Tuning a minibinder against the acetolactate synthase small subunit

How do you cover an oily patch that has charges all around it? On this target, the acetolactate synthase small subunit from Eubacteriales, the site is mostly helical, with leucine, valine and phenylalanine beside a glutamate and arginines. A binder has to fit the nonpolar surface while leaving those charged groups with either water or a partner. The structures and binding effects below may be plausible, but all are computed and none is measured.

Target sequence: MQEYVLSVKVANNEGVLLRVSSLFSRRCFNIKSLNAAETEVPEVSRLTIVVAGDLKVLEQIKNQLMKLHDVKEVKILTDAVCREHVIVRAGRSVEDRRGIVEVANLFRAKSVDIAEDSIMLELTGKPEKIDSFISLLKPFGIVKMVRSGISALERD

Starting binder, 85 residues: DLLEYFEIAVRAFDDDDDDDDDERIERVRSLLLLLAVLLWQELRRGGDEDEFDYVYNRVKDFAKKYGFTFDIGRDGSYYAEYEPR

This is the structural model for those sequences.
């Protein structure tokens, strides 16, 4: 099963996110990541949607998105820079601290809050790096975690 | 499982570029110390001896490749020291 990065530029009008997302929902398409924020152009936002599935179905969704009033551009990115940010609190006892510190050093993650039995870490990197970071923290216990979703721009 | 964690950690190390030799040495040290902690956790929980021995030897080989001496004592103590030639 292959993953694709879809970039959608939209007018930042009320209800646009719902209208975009319902096209994926109606087709039972699996959204693995969603990121939305304003662009360099006022009143225009970019949605970065990572999906797994059939390219032919994704092309159909792309065509339907282009028909929406608020949608200004839709691209399936073929060569993109992708980044994700994570904040995670790891550790359930003092004994876990050493392992957590070494994971942080290996990944160059930053400590942003230290408690008696846990450490909150942050990391930005390629989605694969974020996945590995989380995996190596698991032996020490993950208390809670938030991932930003993937941001992406196509290379020139 | 211990082998899976070993493979993830080594790949994470290999996929990142270091700015200089000092940064690389410190990242190798952190990798080895992380692996020592994971090996110690496996010893404490009485895990698969064959998997432990295999990963332990893989860690020693990796350490030697980067100029480090690595070992784990019977009491769970461990060290990783850079010994350049």
């Amino acid at each position: 099963m292959q993953e694709y990065v879809l970039s959608v530029k939209v007018a930042n009008n009320e209800g646009v996110l719902l209208r975009v997302s319902s096209l994926f929902s109606r087709r039972c398409f699996n959204i693995k990541s969603l990121n939305a924020a304003e662009t360099e152009v006022p009143e225009v936002s970019r949605l970065t949607i990572v999906v797994a599935g059939d390219l032919k179905v994704l092309e159909q969704i792309k065509n339907q998105l282009m028909k929406l009033h608020d949608v200004k551009e839709v691209k399936i990115l073929t060569d993109a820079v992708c980044r994700e940010h994570v904040i995670v609190r790891a550790g359930r006892s003092v004994e876990d601290r050493r392992g957590i510190v070494e994971v942080a050093n290996l990944f160059r993650a930053k400590s942003v809050d230290i408690a008696e039995d846990s450490i909150m870490l942050e990391l930005t990197g390629k989605p694969e790096k974020i996945d590995s970071f989380i995996s190596l923290l698991k032996p020490f216990g993950i208390v809670k975690m938030v991932r930003s979703g993937i941001s992406a721009l196509e290379r020139d | 499982d211990l082998l899976e964690y070993f493979e993830i950690a080594v790949r994470a190390f290999d996929d990142d570029d270091d700015d200089d030799d000092d940064e690389r040495i410190e990242r190798v040290r952190s990798l080895l110390l992380l692996l020592a902690v994971l090996l110690w956790q496996e010893l404490r929980r009485g895990g698969d001896e064959d998997e432990f021995d295999y990963v332990y030897n893989r860690v020693k080989d990796f350490a030697k490749k980067y100029g480090f001496t690595f070992d784990i004592g019977r009491d769970g103590s461990y060290y990783a020291e850079y010994e350049p030639r």

The starting binder uses two helices and the acidic loop between them. Helix 1 brings Y5, I8, A9, A12 and F13 against target L106, F107, S132, L136 and P139. Helix 2 lays L31, L33, L34, V37 and L38 along target E102, V103, L106, P139 and F140. Binder D16, D18 and E23 form salt bridges with target R108. Every mutation is in the binder, and each round is built on and compared with the running best.

Round 1. I8W+L31F+Q41W is far inferior by the score. Originally I8 rests on target S132 and L136, L31 meets target L106, and Q41 only grazes the site. The variant has no reliable modelled pose. Three larger aromatic side chains may overcrowd the interface, but their effects can't be separated.

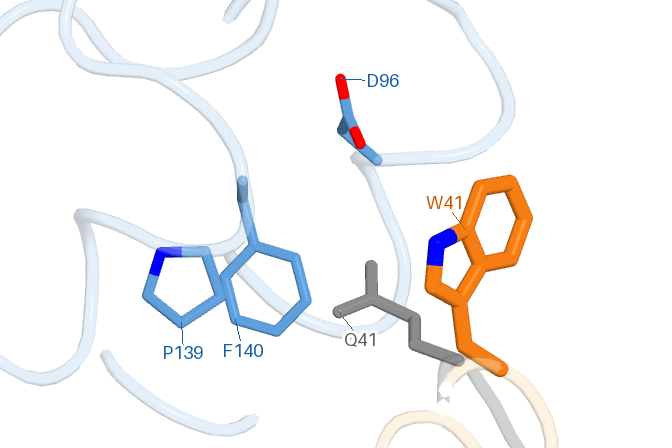
Q41W laid onto the earlier pose near target D96, P139 and F140; in close-ups the old side chain is gray, the new one orange and target residues blue. In every panel, a dashed line is a polar contact in that particular model; a bond that most other predictions lack is treated as absent in the text.

Round 2. With D18A+L31D+L38M, predicted affinity decreases sharply. The mutations remove a loop carboxylate paired with target R108, put a charge where L31 meets target L106, and replace the leucine against target P139 and F140. No dependable pose emerges. Burying aspartate against leucine is usually costly, so L31D is a reasonable suspect, though it isn't tested alone.

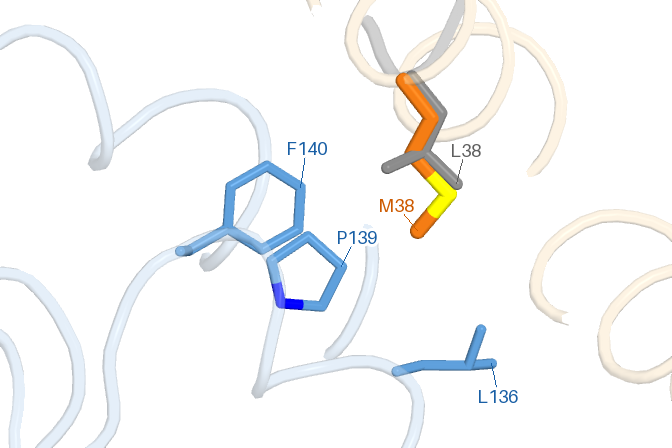
L38M laid onto the earlier pose, with target L136, P139 and F140.

Round 3. F13P is predicted to be harmful. The helix 1 phenylalanine lies against target L106, whereas the proline contacts target K129. Binder D18 and E23 lose their salt bridges to target R108 and D17 loses its backbone hydrogen bond there, with only a new bridge from D19 in return. Proline lacks a backbone NH, so it plausibly distorts the helix end and shifts the adjoining loop.

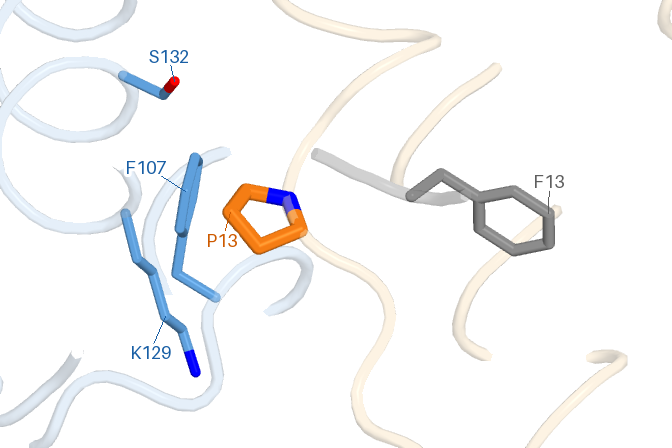
F13P with target F107, K129 and S132, the old binder laid onto the new pose.

Round 4. E26R+F68W+Y78P leaves the score essentially level. Neither position 26 in helix 2 nor 68 in strand 1 contacts the target consistently, before or after. Y78 in strand 2 brushes target R98, and proline gives up that marginal contact. The starting design remains the running best.

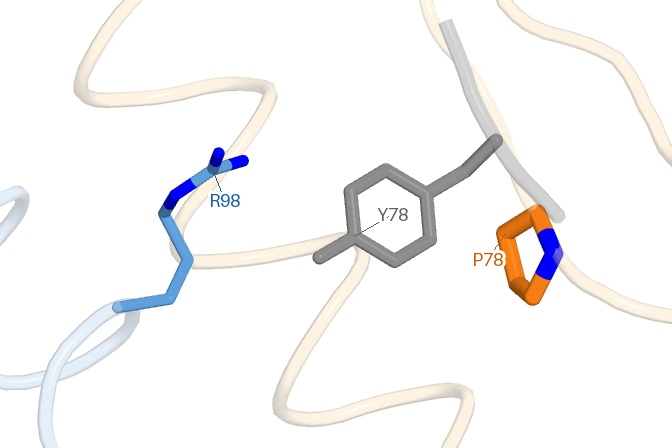
Y78P and target R98.

Round 5. Predicted affinity decreases steeply for E23R+R27N+L34F. In helix 2, N27 replaces a like-charge encounter with a hydrogen bond to target R108, and F34 adds target L136 to its neighbours V103 and F140. However, R23 cannot keep the salt bridge to target R108, and binder F13, D17 and S30 lose contacts too. The charge reversal or the bulkier ring could be displacing the binder.

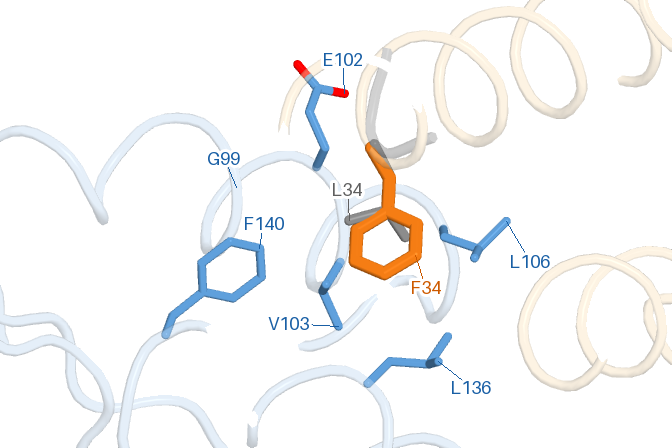
L34F among target G99, E102, V103, L106, L136 and F140.

Round 6. R85Q is predicted to be harmless, with no real gain. This is the binder's last residue, and neither side chain makes a lasting target contact, so its charge seems to matter little. The mutation isn't kept.

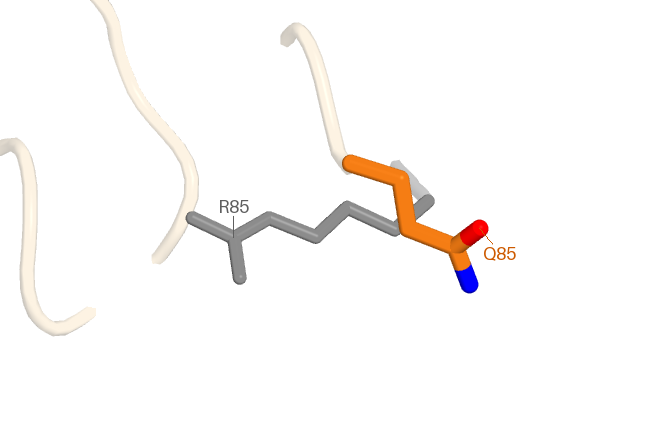
R85Q, with no target residue close enough to draw.

Round 7. S30A is superior by the score. The serine in helix 2 hydrogen-bonds to target E102, while alanine sits against target N105 and L106. An exposed hydrogen bond competes with water and may be worth little. Alanine also favors helices and suits a leucine neighbour, which could explain the gain. The S30A design becomes the running best.

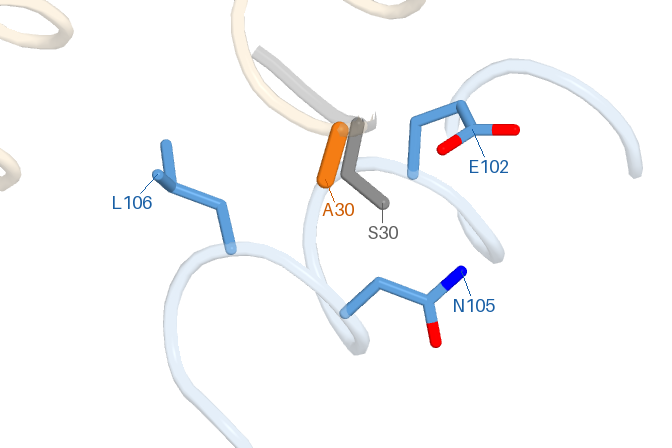
S30A beside target E102, N105 and L106.

Round 8. Predicted affinity decreases with E23D. The salt bridge to target R108 survives, but binder D17 loses its backbone hydrogen bond to that arginine and D16 loses a bridge to target K129. Aspartate is one methylene shorter, so keeping the pair may pull the neighbouring loop out of place. Matching the charge is apparently not enough.

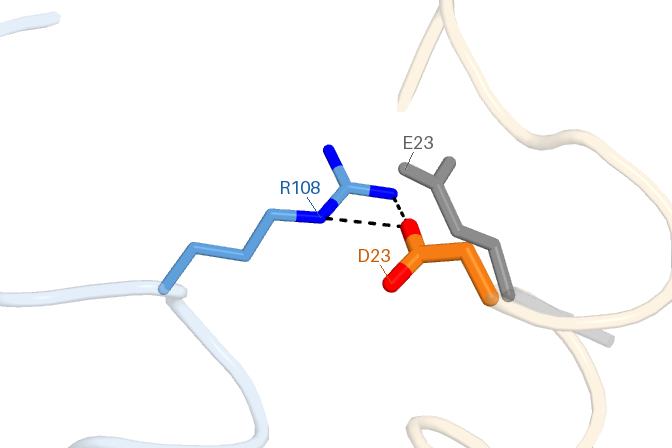
E23D and target R108.

Round 9. Q41R makes no appreciable difference to the score. The glutamine in helix 2 only skims target R92, D96, P139 and F140. Arginine leans on target P139 and hydrogen-bonds to its backbone, but the cost of immobilizing a long side chain may cancel the benefit. Q41 stays.

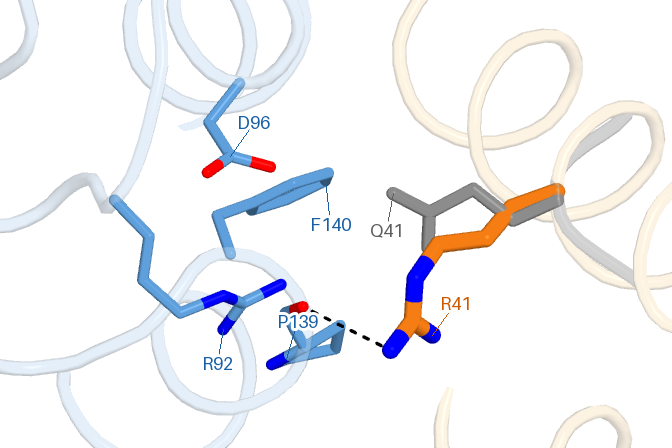
Q41R near target R92, D96, P139 and F140.

Round 10. D17N+L31I+L34N is predicted to be very harmful, and no trustworthy pose is found. D17 binds target R108 through its backbone, which asparagine could in principle still do. L31I moves the branch point of a side chain facing target L106. L34N looks the most disruptive, since it offers a polar amide to target V103 and F140, but that is an inference from chemistry.

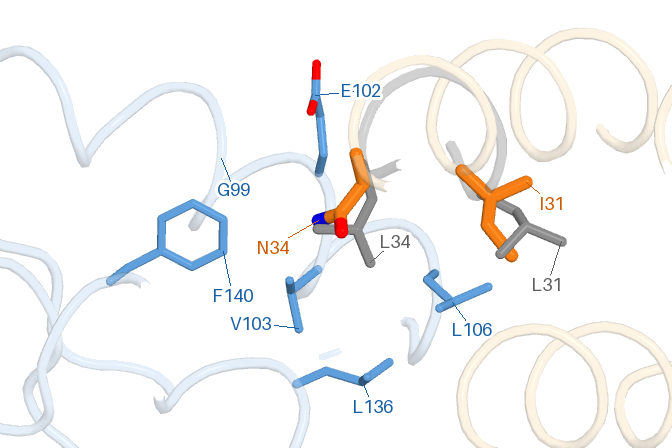
L34N and L31I with target G99, E102, V103, L106, L136 and F140.

Round 11. By the score, A30M+G76A+Y78F is greatly inferior. Methionine keeps the contact with target N105 but loses L106, and F78 loses the tyrosine's contact with target R98. Position 76 in strand 2 stays clear of the target. Binder A12, D19 and L34 gain contacts, while D16 loses target K129 and D17 its hydrogen bond. Position 30 may have little room, although the strand mutations could also contribute.

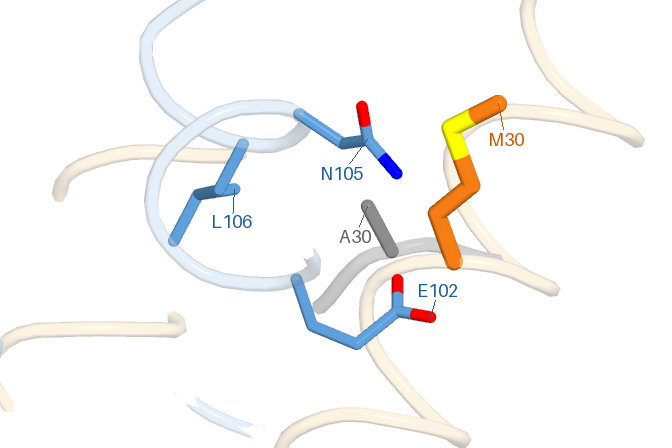
A30M beside target E102, N105 and L106.

Round 12. S77R causes a large decrease in predicted affinity. Neither residue at this strand 2 position holds a target contact, and the only loss is binder V37 against target G99. The contacts don't explain a drop this big.

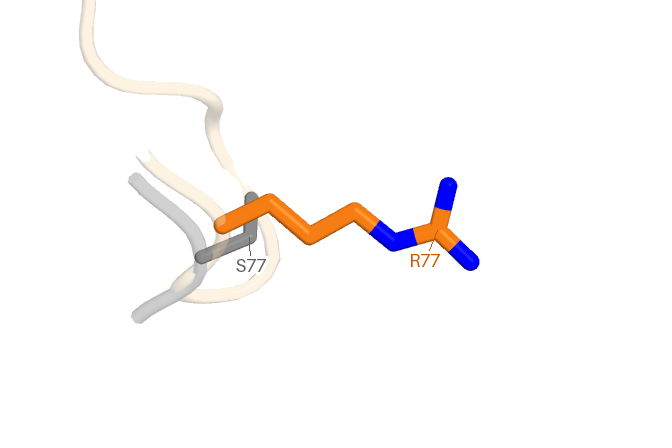
S77R, with no target residue within drawing range.

Round 13. Y5I+I8F+R27Q comes out far inferior by the score. Y5 covers target L136 and P139, I8 fits against target S132, S135 and L136, and R27 lies along target R108. The variant can't be placed with confidence. Both helix 1 replacements are hydrophobic, so shape may be the issue, though the loss of R27 could matter as well.

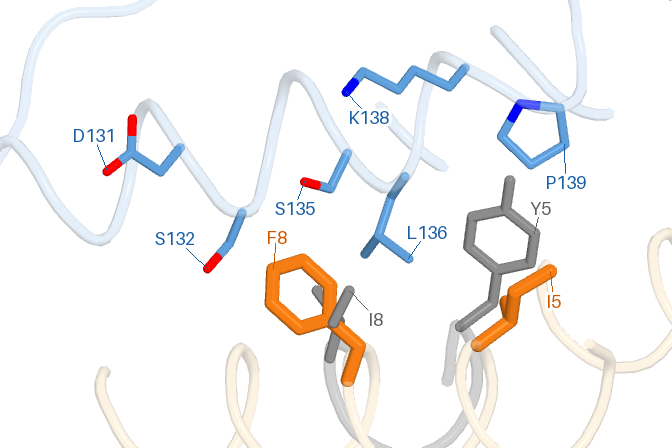
I8F and Y5I with target D131, S132, S135, L136, K138 and P139.

Round 14. Q41T is predicted to be harmful. Threonine loses even the faint contacts glutamine makes with target R92, D96, P139 and F140. Since arginine is tolerated here, the shorter reach or the poorer helix propensity of a beta-branched residue may be responsible.

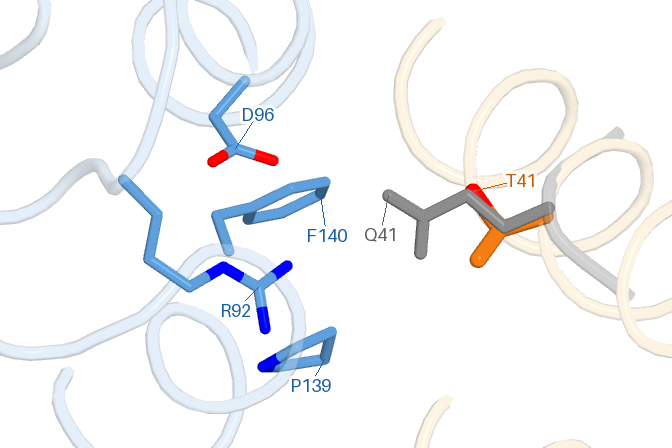
Q41T near target R92, D96, P139 and F140.

Round 15. For R27H+L31V+L33F, predicted affinity decreases substantially. H27 leaves target R108 and only brushes N105 and L106, the shorter V31 hardly reaches target L106, and F33 touches target R98 as well as E102. Binder A12 gains target L106, but A9, F13 and D16 lose contacts. Thinner coverage of L106 by helix 2 is one possible cause.

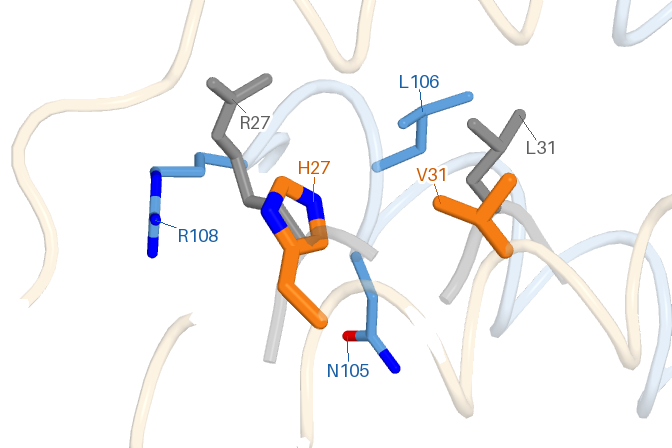
R27H and L31V with target N105, L106 and R108.

Round 16. V28G+L33R+V37I is predicted to be helpful. In helix 2, position 28 stays off the target. R33 lies against target E102 as the leucine did, adding a complementary charge, though no salt bridge is seen. I37 keeps target F140 and trades G99 for R98. Binder A12 and R27 gain target L106, while A9, F13 and D16 lose the same contacts as in round 15, so those appear dispensable. No single mutation can be credited, and all three join S30A in the running best.

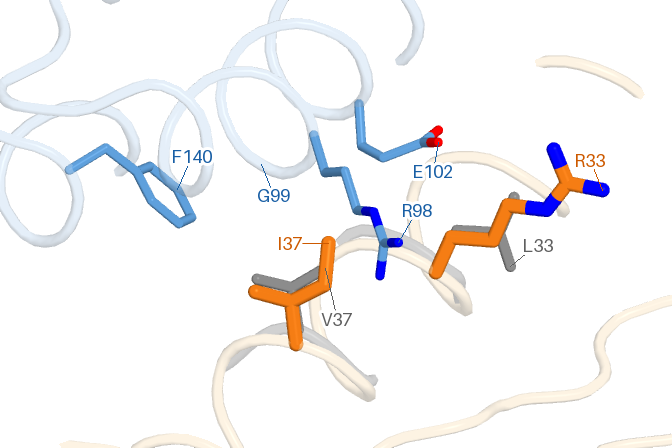
V37I and L33R with target R98, G99, E102 and F140.

Round 17. K60R leaves predicted affinity about where it was. The swap preserves a positive charge in helix 3, where neither residue engages the target. It isn't carried forward.

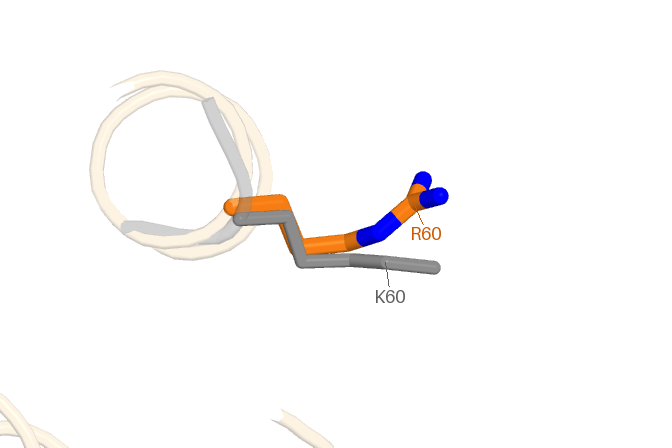
K60R, too far from the target for any of its residues to be drawn.

Round 18. V59S is neutral by the score. This helix 3 position has no steady target contact either way. Binder A9 and L31 regain target L136 and L106 respectively, and L38 loses target F140, shifts that may offset one another. The running best is unchanged.

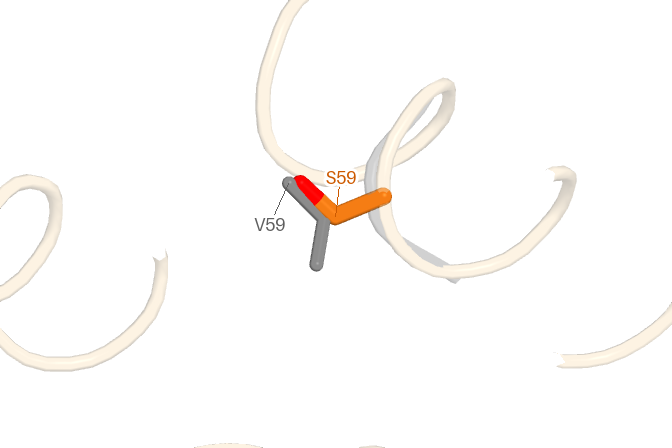
V59S, with no target residue near enough to show.

The best design overall is the one from round 16, carrying V28G+S30A+L33R+V37I. It is far superior to the start by the score, and its interface is predicted with confidence.

Final sequence: DLLEYFEIAVRAFDDDDDDDDDERIERGRALLRLLAILLWQELRRGGDEDEFDYVYNRVKDFAKKYGFTFDIGRDGSYYAEYEPR

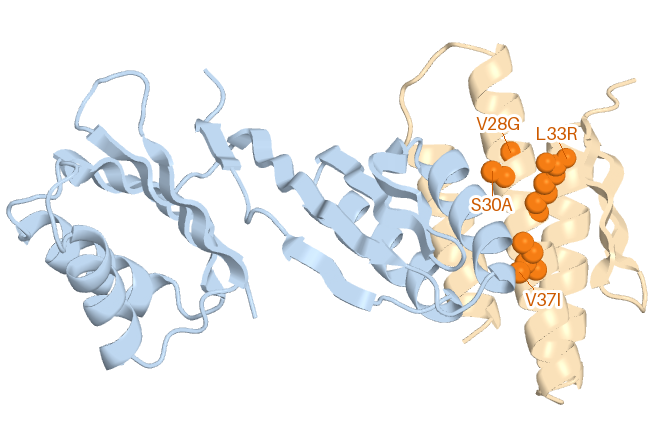
The final complex, with the target pale blue, the binder pale orange and side chains that differ from the start as orange spheres.

So what does this target want? The predictions favor a well-fitted nonpolar face. Binder Y5 and I8 cover target L136, with P139 and S132 alongside, and A12 meets target L106 and F107. Binder L34, I37 and L38 surround target F140, with L34 also on V103. Position 30 does best with a small alanine against target E102, N105 and L106, the one gain traced to a single mutation.

Around that face, the predictions favor acidic binder residues at 16, 18 and 23 for target R108, with glutamate preferred to aspartate at 23. Long arginines fit at binder 27, against target L106 and R108 despite the like charge, and at 33, beside target E102.

They argue against binder P13, T41 and R77, each unfavorable on its own. Polar residues at 31 or 34, extra bulk at 8, 30 or 34, and a positive charge at 23 also look risky, though that evidence comes only from combinations. Every combination that replaces L31 fares much worse, so it is prudent to keep it, even though it isn't among the final contacts.